# A nanobody against a NadR/Ttd14 AAA domain

The starting design is a 124-residue nanobody (VHH) whose three binding loops, CDR1, CDR2 and CDR3, sit against a mostly helical face of a NadR/Ttd14 AAA domain-containing protein from Acidobacteriota. Every structure and binding outcome here is computed rather than measured.

Target sequence: MKIAFIGTHGVGKTTLCFELAGALKRQGVHVDIVKEVARLSPLPINRQTSLDAQTWILMTQVAEEIRSAARHQVVVCDRSVLDNYAYMVLACGRQKPIERFVAHWMKTYDLLFKVPMAGAASPDGVRDTDEFFMRSIDELVDTLLAEMKVPYEVLSPDGRADWADVVREVVLKRPELAKLF

Starting design: QVQLVESGGGLVQAGGSLRLSCAASGFTDSSVIAAWFRRAPGKEREFVAAIALVVGVIYYTDSVKGRFTISRDHAKNTVSLQMNSLRPEDTAVYYCARARNVLEFLDEEGYWYWGQGTRVTVSA

A model of the two together, with the target as the first chain:
């Protein structure tokens, strides 16, 4: 079973991954986490980033998911290939052949959780490059999910304190996990 | 060849409006950020507004919020700046610019393509 948390950076996907993996281990499930790959890139991932750098990130995510799924009952992914493609599009524009692959690969996830941008808009409005970038990715993820007709679970923006419990409840109700007990 | 051509500059009285337009041609790869910068007399060039062309997410500098509106027309490959409630301090040469990357979009060094500029003069 492959589960992914999708959404823009800085929204708490990594924390949710570890919380879910911990809950599954307490139930005796053999689980692995596929960590965010971008920080492993040997190529620049800032304003000097290239299509090669973004392609490396996307394809490395695919490879890590395959490797982890071969060895574990459950794989929990910090991002999906759709997330990685959203960063590629924002940096390099749309890449039709890669987009077709991404649309196909998204079918390999059994559960997807869209993690929203946290909270209400800041009163003083942190109006730096990070907010513009975060919002651009968040909008692009939503656009791509709709275009590719990808089913996903929505986490309530106002319910951040409950996200881990909601995720755990949805996952533990899956028939694939019921047969492990 | 890549070209950015601004139009719509001119003389206008304070409180008036002006619409700048930036037509883009000759791009062989996607620009992902379009922006407007301005240079007032005796000052350095400063950021005004940006739009992420793929998704339409917008950012304004504080001094123009609520008065200026950046927009895009995909069909004409143009980006516009509607300037309302103009003030004498808005007097500047306005430049459109394009970048391939959303990072550091406030810094002019992140922009690879520039127009020649269009002059806006706001009289008291």
């Amino acid at each position: 079973m492959k589960i992914a948390f999708i959404g823009t950076h800085g929204v708490g996907k990594t924390t949710l991954c570890f919380e879910l993996a911990g809950a599954l281990k307490r139930q005796g499930v053999h689980v692995d986490i596929v960590k965010e790959v971008a920080r492993l890139s040997p190529l620049p991932i800032n304003r000097q980033t290239s299509l090669d750098a973004q392609t490396w990130i996307l394809m490395t995510q695919v490879a890590e998911e395959i490797r982890s799924a071969a060895r574990h009952q459950v794989v929990v992914c910090d991002r999906s290939v759709l997330d990685n493609y959203a960063y590629m599009v924002l940096a390099c524009g749309r890449q039709k052949p890669i987009e077709r692959f991404v649309a196909h690969w998204m079918k390999t996830y059994d559960l997807l959780f869209k993690v929203p941008m946290a909270g209400a808009a800041s009163p003083d409005g942190v109006r730096d490059t990070d907010e513009f970038f975060m919002r651009s990715i968040d909008e692009l993820v939503d656009t791509l999910l709709a275009e590719m007709k990808v089913p996903y679970e929505v986490l309530s923006p106002d319910g951040r304190a409950d996200w881990a419990d909601v995720v755990r409840e949805v996952v533990l109700k899956r028939p694939e996990l019921a047969k492990l007990f | 060849q890549v070209q950015l051509v601004e139009s719509g500059g001119g003389l206008v009285q304070a409180g008036g409006s002006l619409r700048l337009s930036c037509a883009a041609s000759g791009f062989t790869d996607s620009s992902v950020i379009a922006a407007w910068f301005r240079r007032a007399p005796g000052k350095e060039r400063e950021f005004v507004a940006a739009i992420a062309l793929v998704v339409g997410v917008i950012y304004y500098t504080d001094s123009v919020k609520g008065r200026f509106t950046i927009s895009r027309d995909h069909a004409k490959n143009t980006v516009s700046l509607q300037m309302n409630s103009l003030r004498p301090e808005d007097t500047a040469v306005y430049y459109c610019a394009r970048a391939r990357n959303v990072l550091e979009f406030l810094d002019e060094e992140g922009y690879w393509y520039w127009g020649q500029g269009t002059r806006v003069t706001v009289s008291a």

Numbering is sequential along each chain, with no antibody scheme. The binder's Ile33, Val57, Tyr59, Val102 and Phe105 gather around target Phe132. Binder Val32 rests on target Leu90, binder Val55 reaches target Ser136, Glu139 and Leu140, and binder Asn101 and Glu104 meet target Arg47. Each candidate is made from the running best, initially this design, and compared with it.

## CDR3 and CDR1

Does L103S improve predicted binding, or is it a liability? Neither; it's neutral, and the start remains the running best. Binder Leu103 touches target Asn46 and Phe133, whereas the small, polar serine has no lasting contact. The leucine's contacts therefore seem to contribute little.

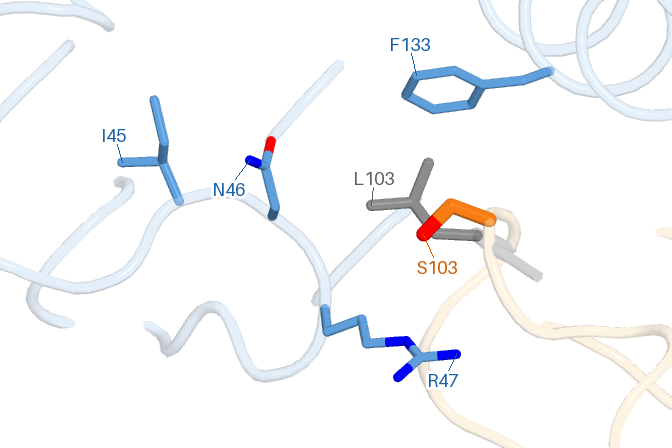
Close-up of L103S, with the old side chain gray, the new one orange and target Ile45, Asn46, Arg47 and Phe133 blue. Each close-up shows one of several predicted models, with close polar atoms joined by dashes; the discussion ignores those that don't recur across predictions.

True or false: V32K would boost the binder's predicted affinity. False; it goes down, and the change is dropped. Binder Val32 makes a nonpolar contact with target Leu90. The lysine candidate cannot be placed reliably, so its contacts are unknown, but a long, charged side chain is plausibly a poor partner for leucine.

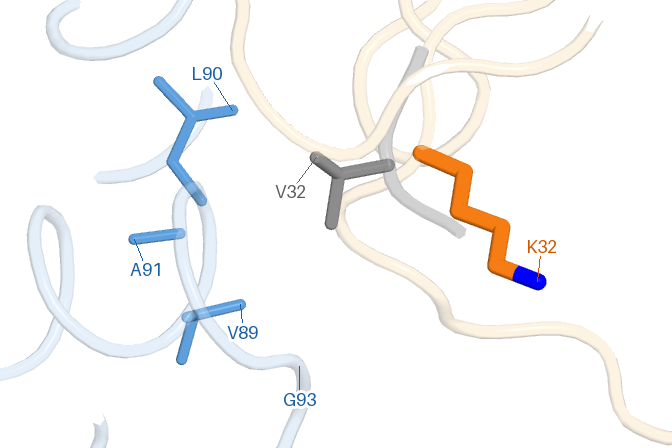
Close-up of V32K with target Val89, Leu90, Ala91 and Gly93.

Is predicted binding preserved in the N101D/V102M/E104R candidate? Preserved and greatly improved, making this the running best. Binder Asp101 trades asparagine's hydrogen bond to the backbone of target Arg47 for a salt bridge with that residue, and also touches target Ala91. Binder Met102 keeps valine's target partners, Leu90, Phe132 and Phe133. Binder Arg104 gives up glutamate's salt bridge to target Arg47 and finds no steady replacement.

Elsewhere, binder Ile58 gains a contact with target Gly125 and a backbone hydrogen bond with target Val126, which binder Tyr59 now touches too. Binder Leu103 leaves target Phe133. The nanobody may be settling differently, but no single change can take the credit.

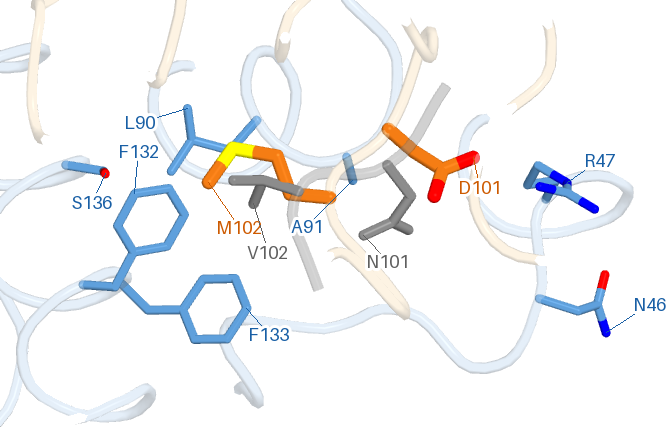
Close-up of N101D/V102M with target Arg47, Leu90, Ala91, Phe132 and Phe133.

Weaker or stronger in the model: the binder with R100N/M102V/L103F? Neither, so the running best stands. At binder position 100, asparagine only grazes target Ala91, Cys92 and Gly93, as arginine does. Binder Val102 keeps methionine's partners, while position 103 shifts from target Leu43 and Pro44 to Ile45. Unless opposing effects cancel, these positions appear tolerant.

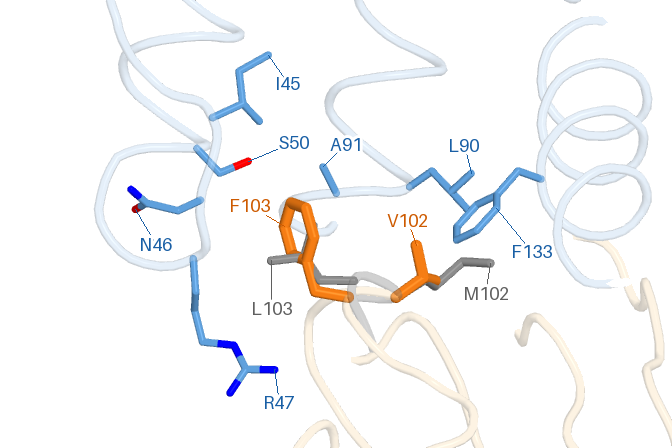
Close-up of M102V/L103F with target Ile45, Arg47, Leu90 and Phe133.

## Around target Phe132

Is the effect of A52I on predicted affinity positive, negative, or null? Positive, and the change is carried forward. Both alanine and isoleucine at this CDR2 position touch target Phe132, and the larger side chain probably fills the space beside the ring more fully. The gain comes despite lost contacts between binder Val55, Leu103 and Phe105 and target Ser136, Pro44 and Phe133, respectively.

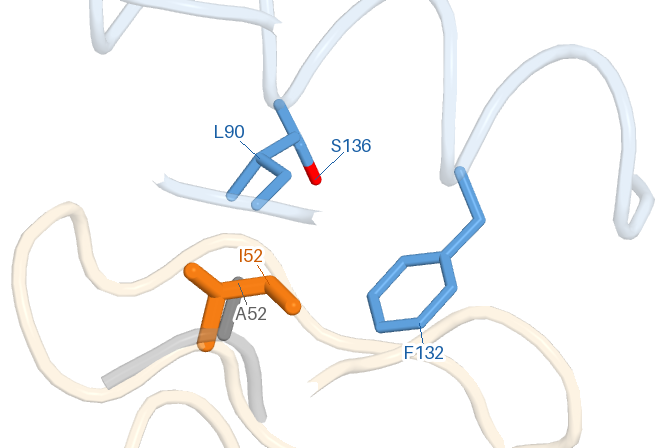
Close-up of A52I with target Leu90, Phe132 and Ser136.

Does V57Y improve modelled binding, or is it a liability? It's a serious liability and is not kept. Binder Val57, in CDR2, lies against target Phe132, Arg135, Ser136 and Glu139. No dependable pose emerges with tyrosine, whose ring may be too bulky to sit so close to the helix.

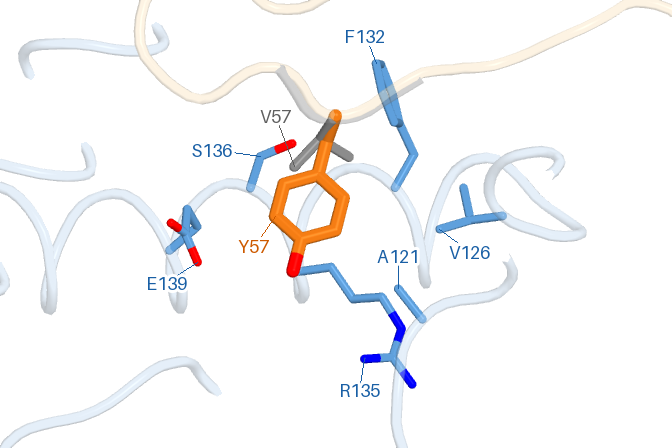
Close-up of V57Y with target Phe132, Arg135, Ser136 and Glu139.

True or false: A50V/R100Y/F105L would raise predicted affinity. False; it falls steeply, and the running best holds. Beforehand, binder Ala50 brushes target Phe132, binder Arg100 skims target Ala91 through Gly93, and binder Phe105 presses against target Thr129 and Phe132. The candidate's placement is uncertain. Crowding at position 50 or 100 and the loss of the ring at 105 are all possible causes.

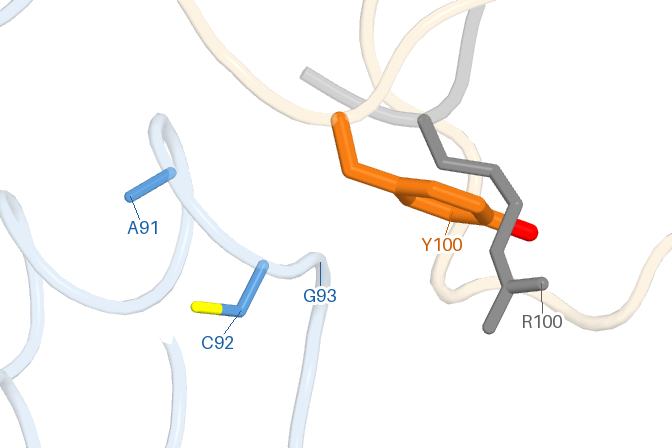
Close-up of R100Y with target Ala91, Cys92 and Gly93.

Is predicted binding preserved in the F105R candidate? No, it's greatly reduced, and phenylalanine stays. Binder Arg105 holds neither of the ring's contacts with target Thr129 and Phe132. Binder Ala50 and Leu106 gain contact with target Phe132 without making up the loss. This suggests that position 105 needs a nonpolar face that charged arginine cannot supply.

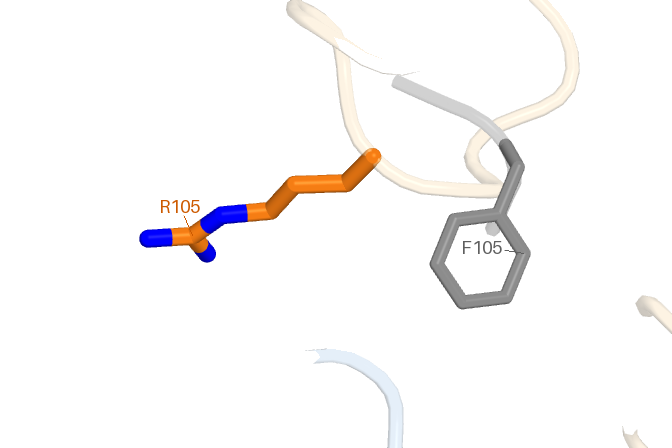
Close-up of F105R, with the previous binder laid onto the new pose.

## CDR2 and the target's loops

Weaker or stronger in the model: the binder with I58A/R100P? Neither, and the changes are not kept. Binder position 58 retains its hydrogen bond with target Val126, which joins backbone to backbone and so probably does not need isoleucine's side chain. Binder Pro100 brushes target Cys92 and Gly93, giving up only arginine's faint contact with target Ala91.

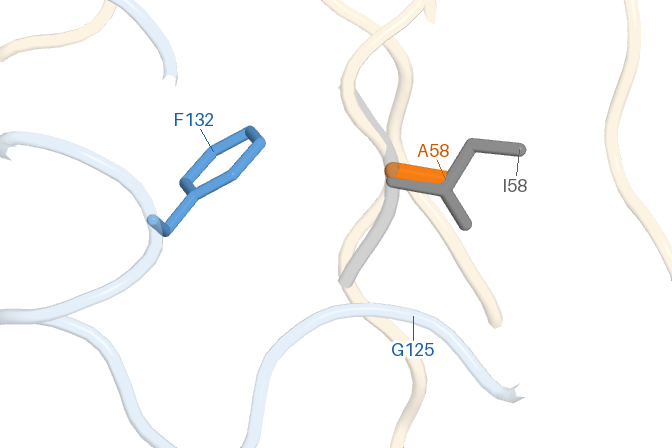
Close-up of I58A with target Gly125 and Phe132.

Is the effect of I33P/V55T/V57T on computed affinity positive, negative, or null? Strongly negative, so the candidate is set aside. In the running best, binder Ile33 meets target Phe132, while binder Val55 and Val57 cover the same helix as far as target Leu140. The new contacts cannot be read with confidence. Proline may distort CDR1, and the threonines put hydroxyls where methyl groups sat, but these effects cannot be separated.

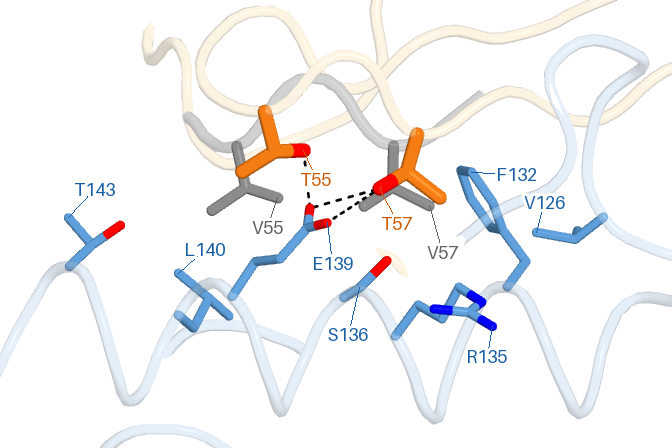
Close-up of V55T/V57T with target Phe132, Arg135, Ser136, Glu139 and Leu140.

Does I52T/I58A/D101N improve predicted binding, or is it a liability? It's a liability, and the running best is unchanged. The contacts do not explain it: before and after, binder positions 52, 58 and 101 meet target Phe132, Val126 and Ala91, respectively. A smaller, more polar threonine beside the target's ring is a reasonable suspect, given the result of A52I.

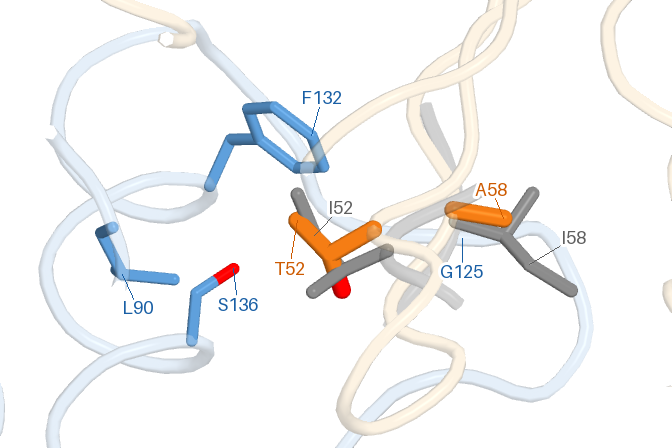
Close-up of I52T/I58A with target Leu90, Gly125, Phe132 and Ser136.

True or false: V54L/D101N would boost predicted affinity. True, it goes up, and this becomes the running best. Binder Leu54 keeps valine's glancing contacts with target Arg94 and Leu140 and adds another with target Val89. Binder position 101 touches target Ala91 either way, and the aspartate's earlier salt bridge is already absent before this change. Leucine's longer reach may help, but such faint contacts explain little, and neither change is tested alone.

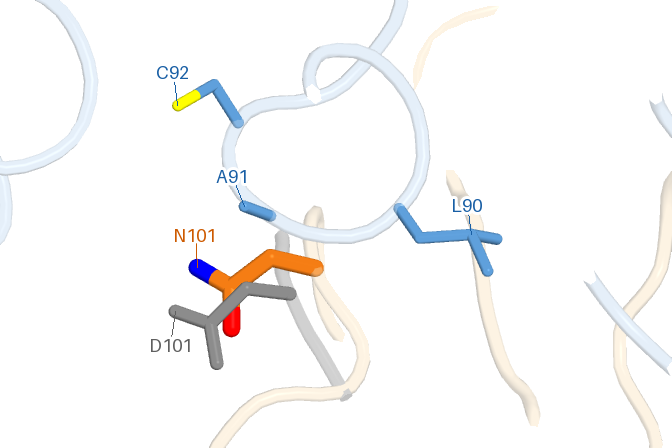
Close-up of D101N with target Leu90, Ala91 and Cys92.

## Along the target's helices

Is modelled binding preserved in the V57K candidate? No, it's sharply reduced, and valine stays. Lysine might seem a match for target Glu139, but binder Val57 also touches target Phe132, Ser136 and the positively charged Arg135. The candidate has no trustworthy pose. Since tyrosine also fares badly here, limited room is a plausible shared cause.

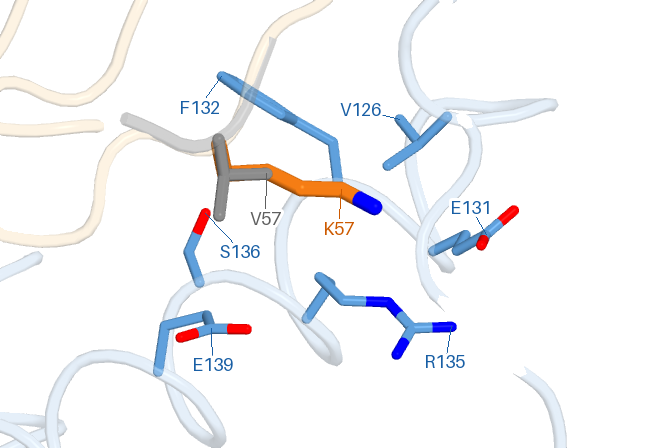
Close-up of V57K, laid onto the earlier design's pose, with target Phe132, Arg135, Ser136 and Glu139.

Weaker or stronger: the binder with V32A/L106R? Much weaker, by prediction, so neither change is kept. Binder Ala32 loses valine's contact with target Leu90, while binder Arg106 still meets target Thr129, as leucine does. Binder Asn101 gains a hydrogen bond to the backbone of target Ala91. The lost nonpolar contact fits the V32K result, though the new charge at 106 may also contribute.

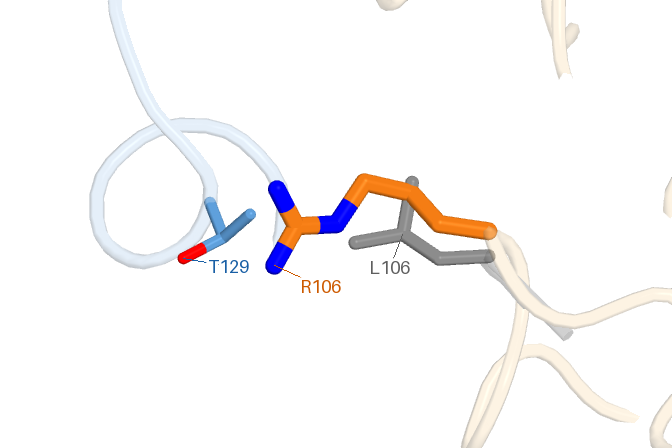
Close-up of L106R with target Thr129.

Is the effect of V55D/V57I on predicted affinity positive, negative, or null? Negative by a wide margin, and the running best stands. Binder Asp55 loses target Leu140 and stays beside target Glu139, where like charges probably repel. Binder Ile57 loses target Ser136 but keeps valine's other partners. A new hydrogen bond from binder Asn101 to the backbone of target Ala91 and a contact between binder Phe105 and target Phe133 do not compensate. Either change could be responsible.

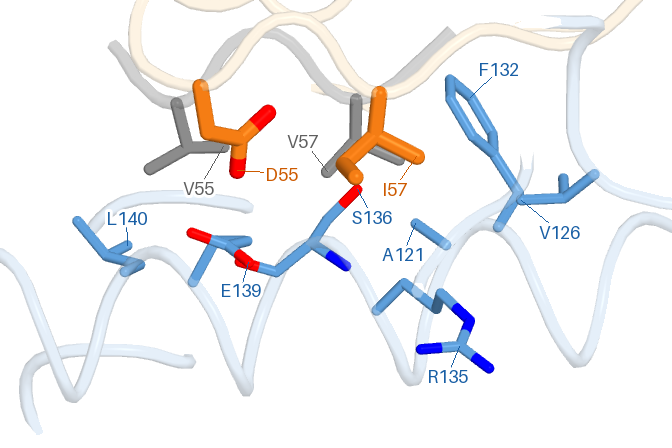
Close-up of V55D/V57I with target Phe132, Arg135, Ser136, Glu139 and Leu140.

## The whole interface

The overall best carries A52I/V54L/V102M/E104R, with position 101 back to asparagine. It is predicted to bind far better than the start, and its interface is modelled with confidence.

Final design: QVQLVESGGGLVQAGGSLRLSCAASGFTDSSVIAAWFRRAPGKEREFVAAIILLVGVIYYTDSVKGRFTISRDHAKNTVSLQMNSLRPEDTAVYYCARARNMLRFLDEEGYWYWGQGTRVTVSA

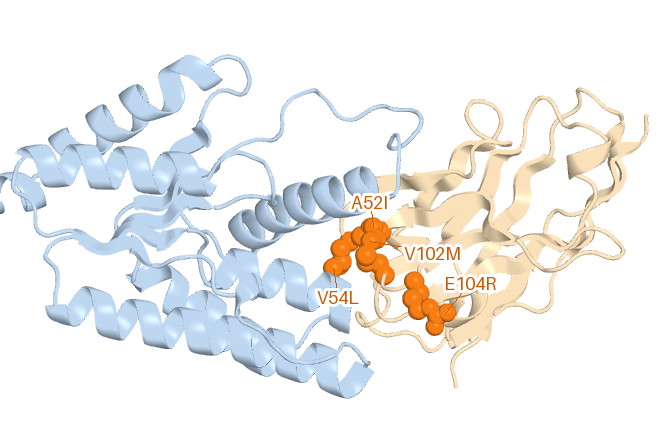
The final complex, with the target pale blue, the binder pale orange and the side chains that differ from the start shown as orange spheres.

The predictions favor a hydrophobic collar around target Phe132, formed by binder Ile33, Ile52, Val57, Tyr59, Met102 and Phe105. Single changes support isoleucine over alanine at 52, compact valine over tyrosine or lysine at 57, and phenylalanine over arginine at 105. On the flanks, they favor binder Val32 against target Leu90 and, less certainly, Val55 against target Leu140. Binder Leu54, Met102 and Arg104 belong to favorable combinations, though their separate contributions are unknown.

Binder positions 58, 100 and 102 add backbone hydrogen bonds to target Val126, Gly93 and Leu90, respectively. These positions and 103 appear to accept some variety in side chain. What to avoid, by these predictions, is bulk at binder position 57, positive charge at 32 or 105, and probably polar replacements at 52 or 55, especially an acid beside target Glu139.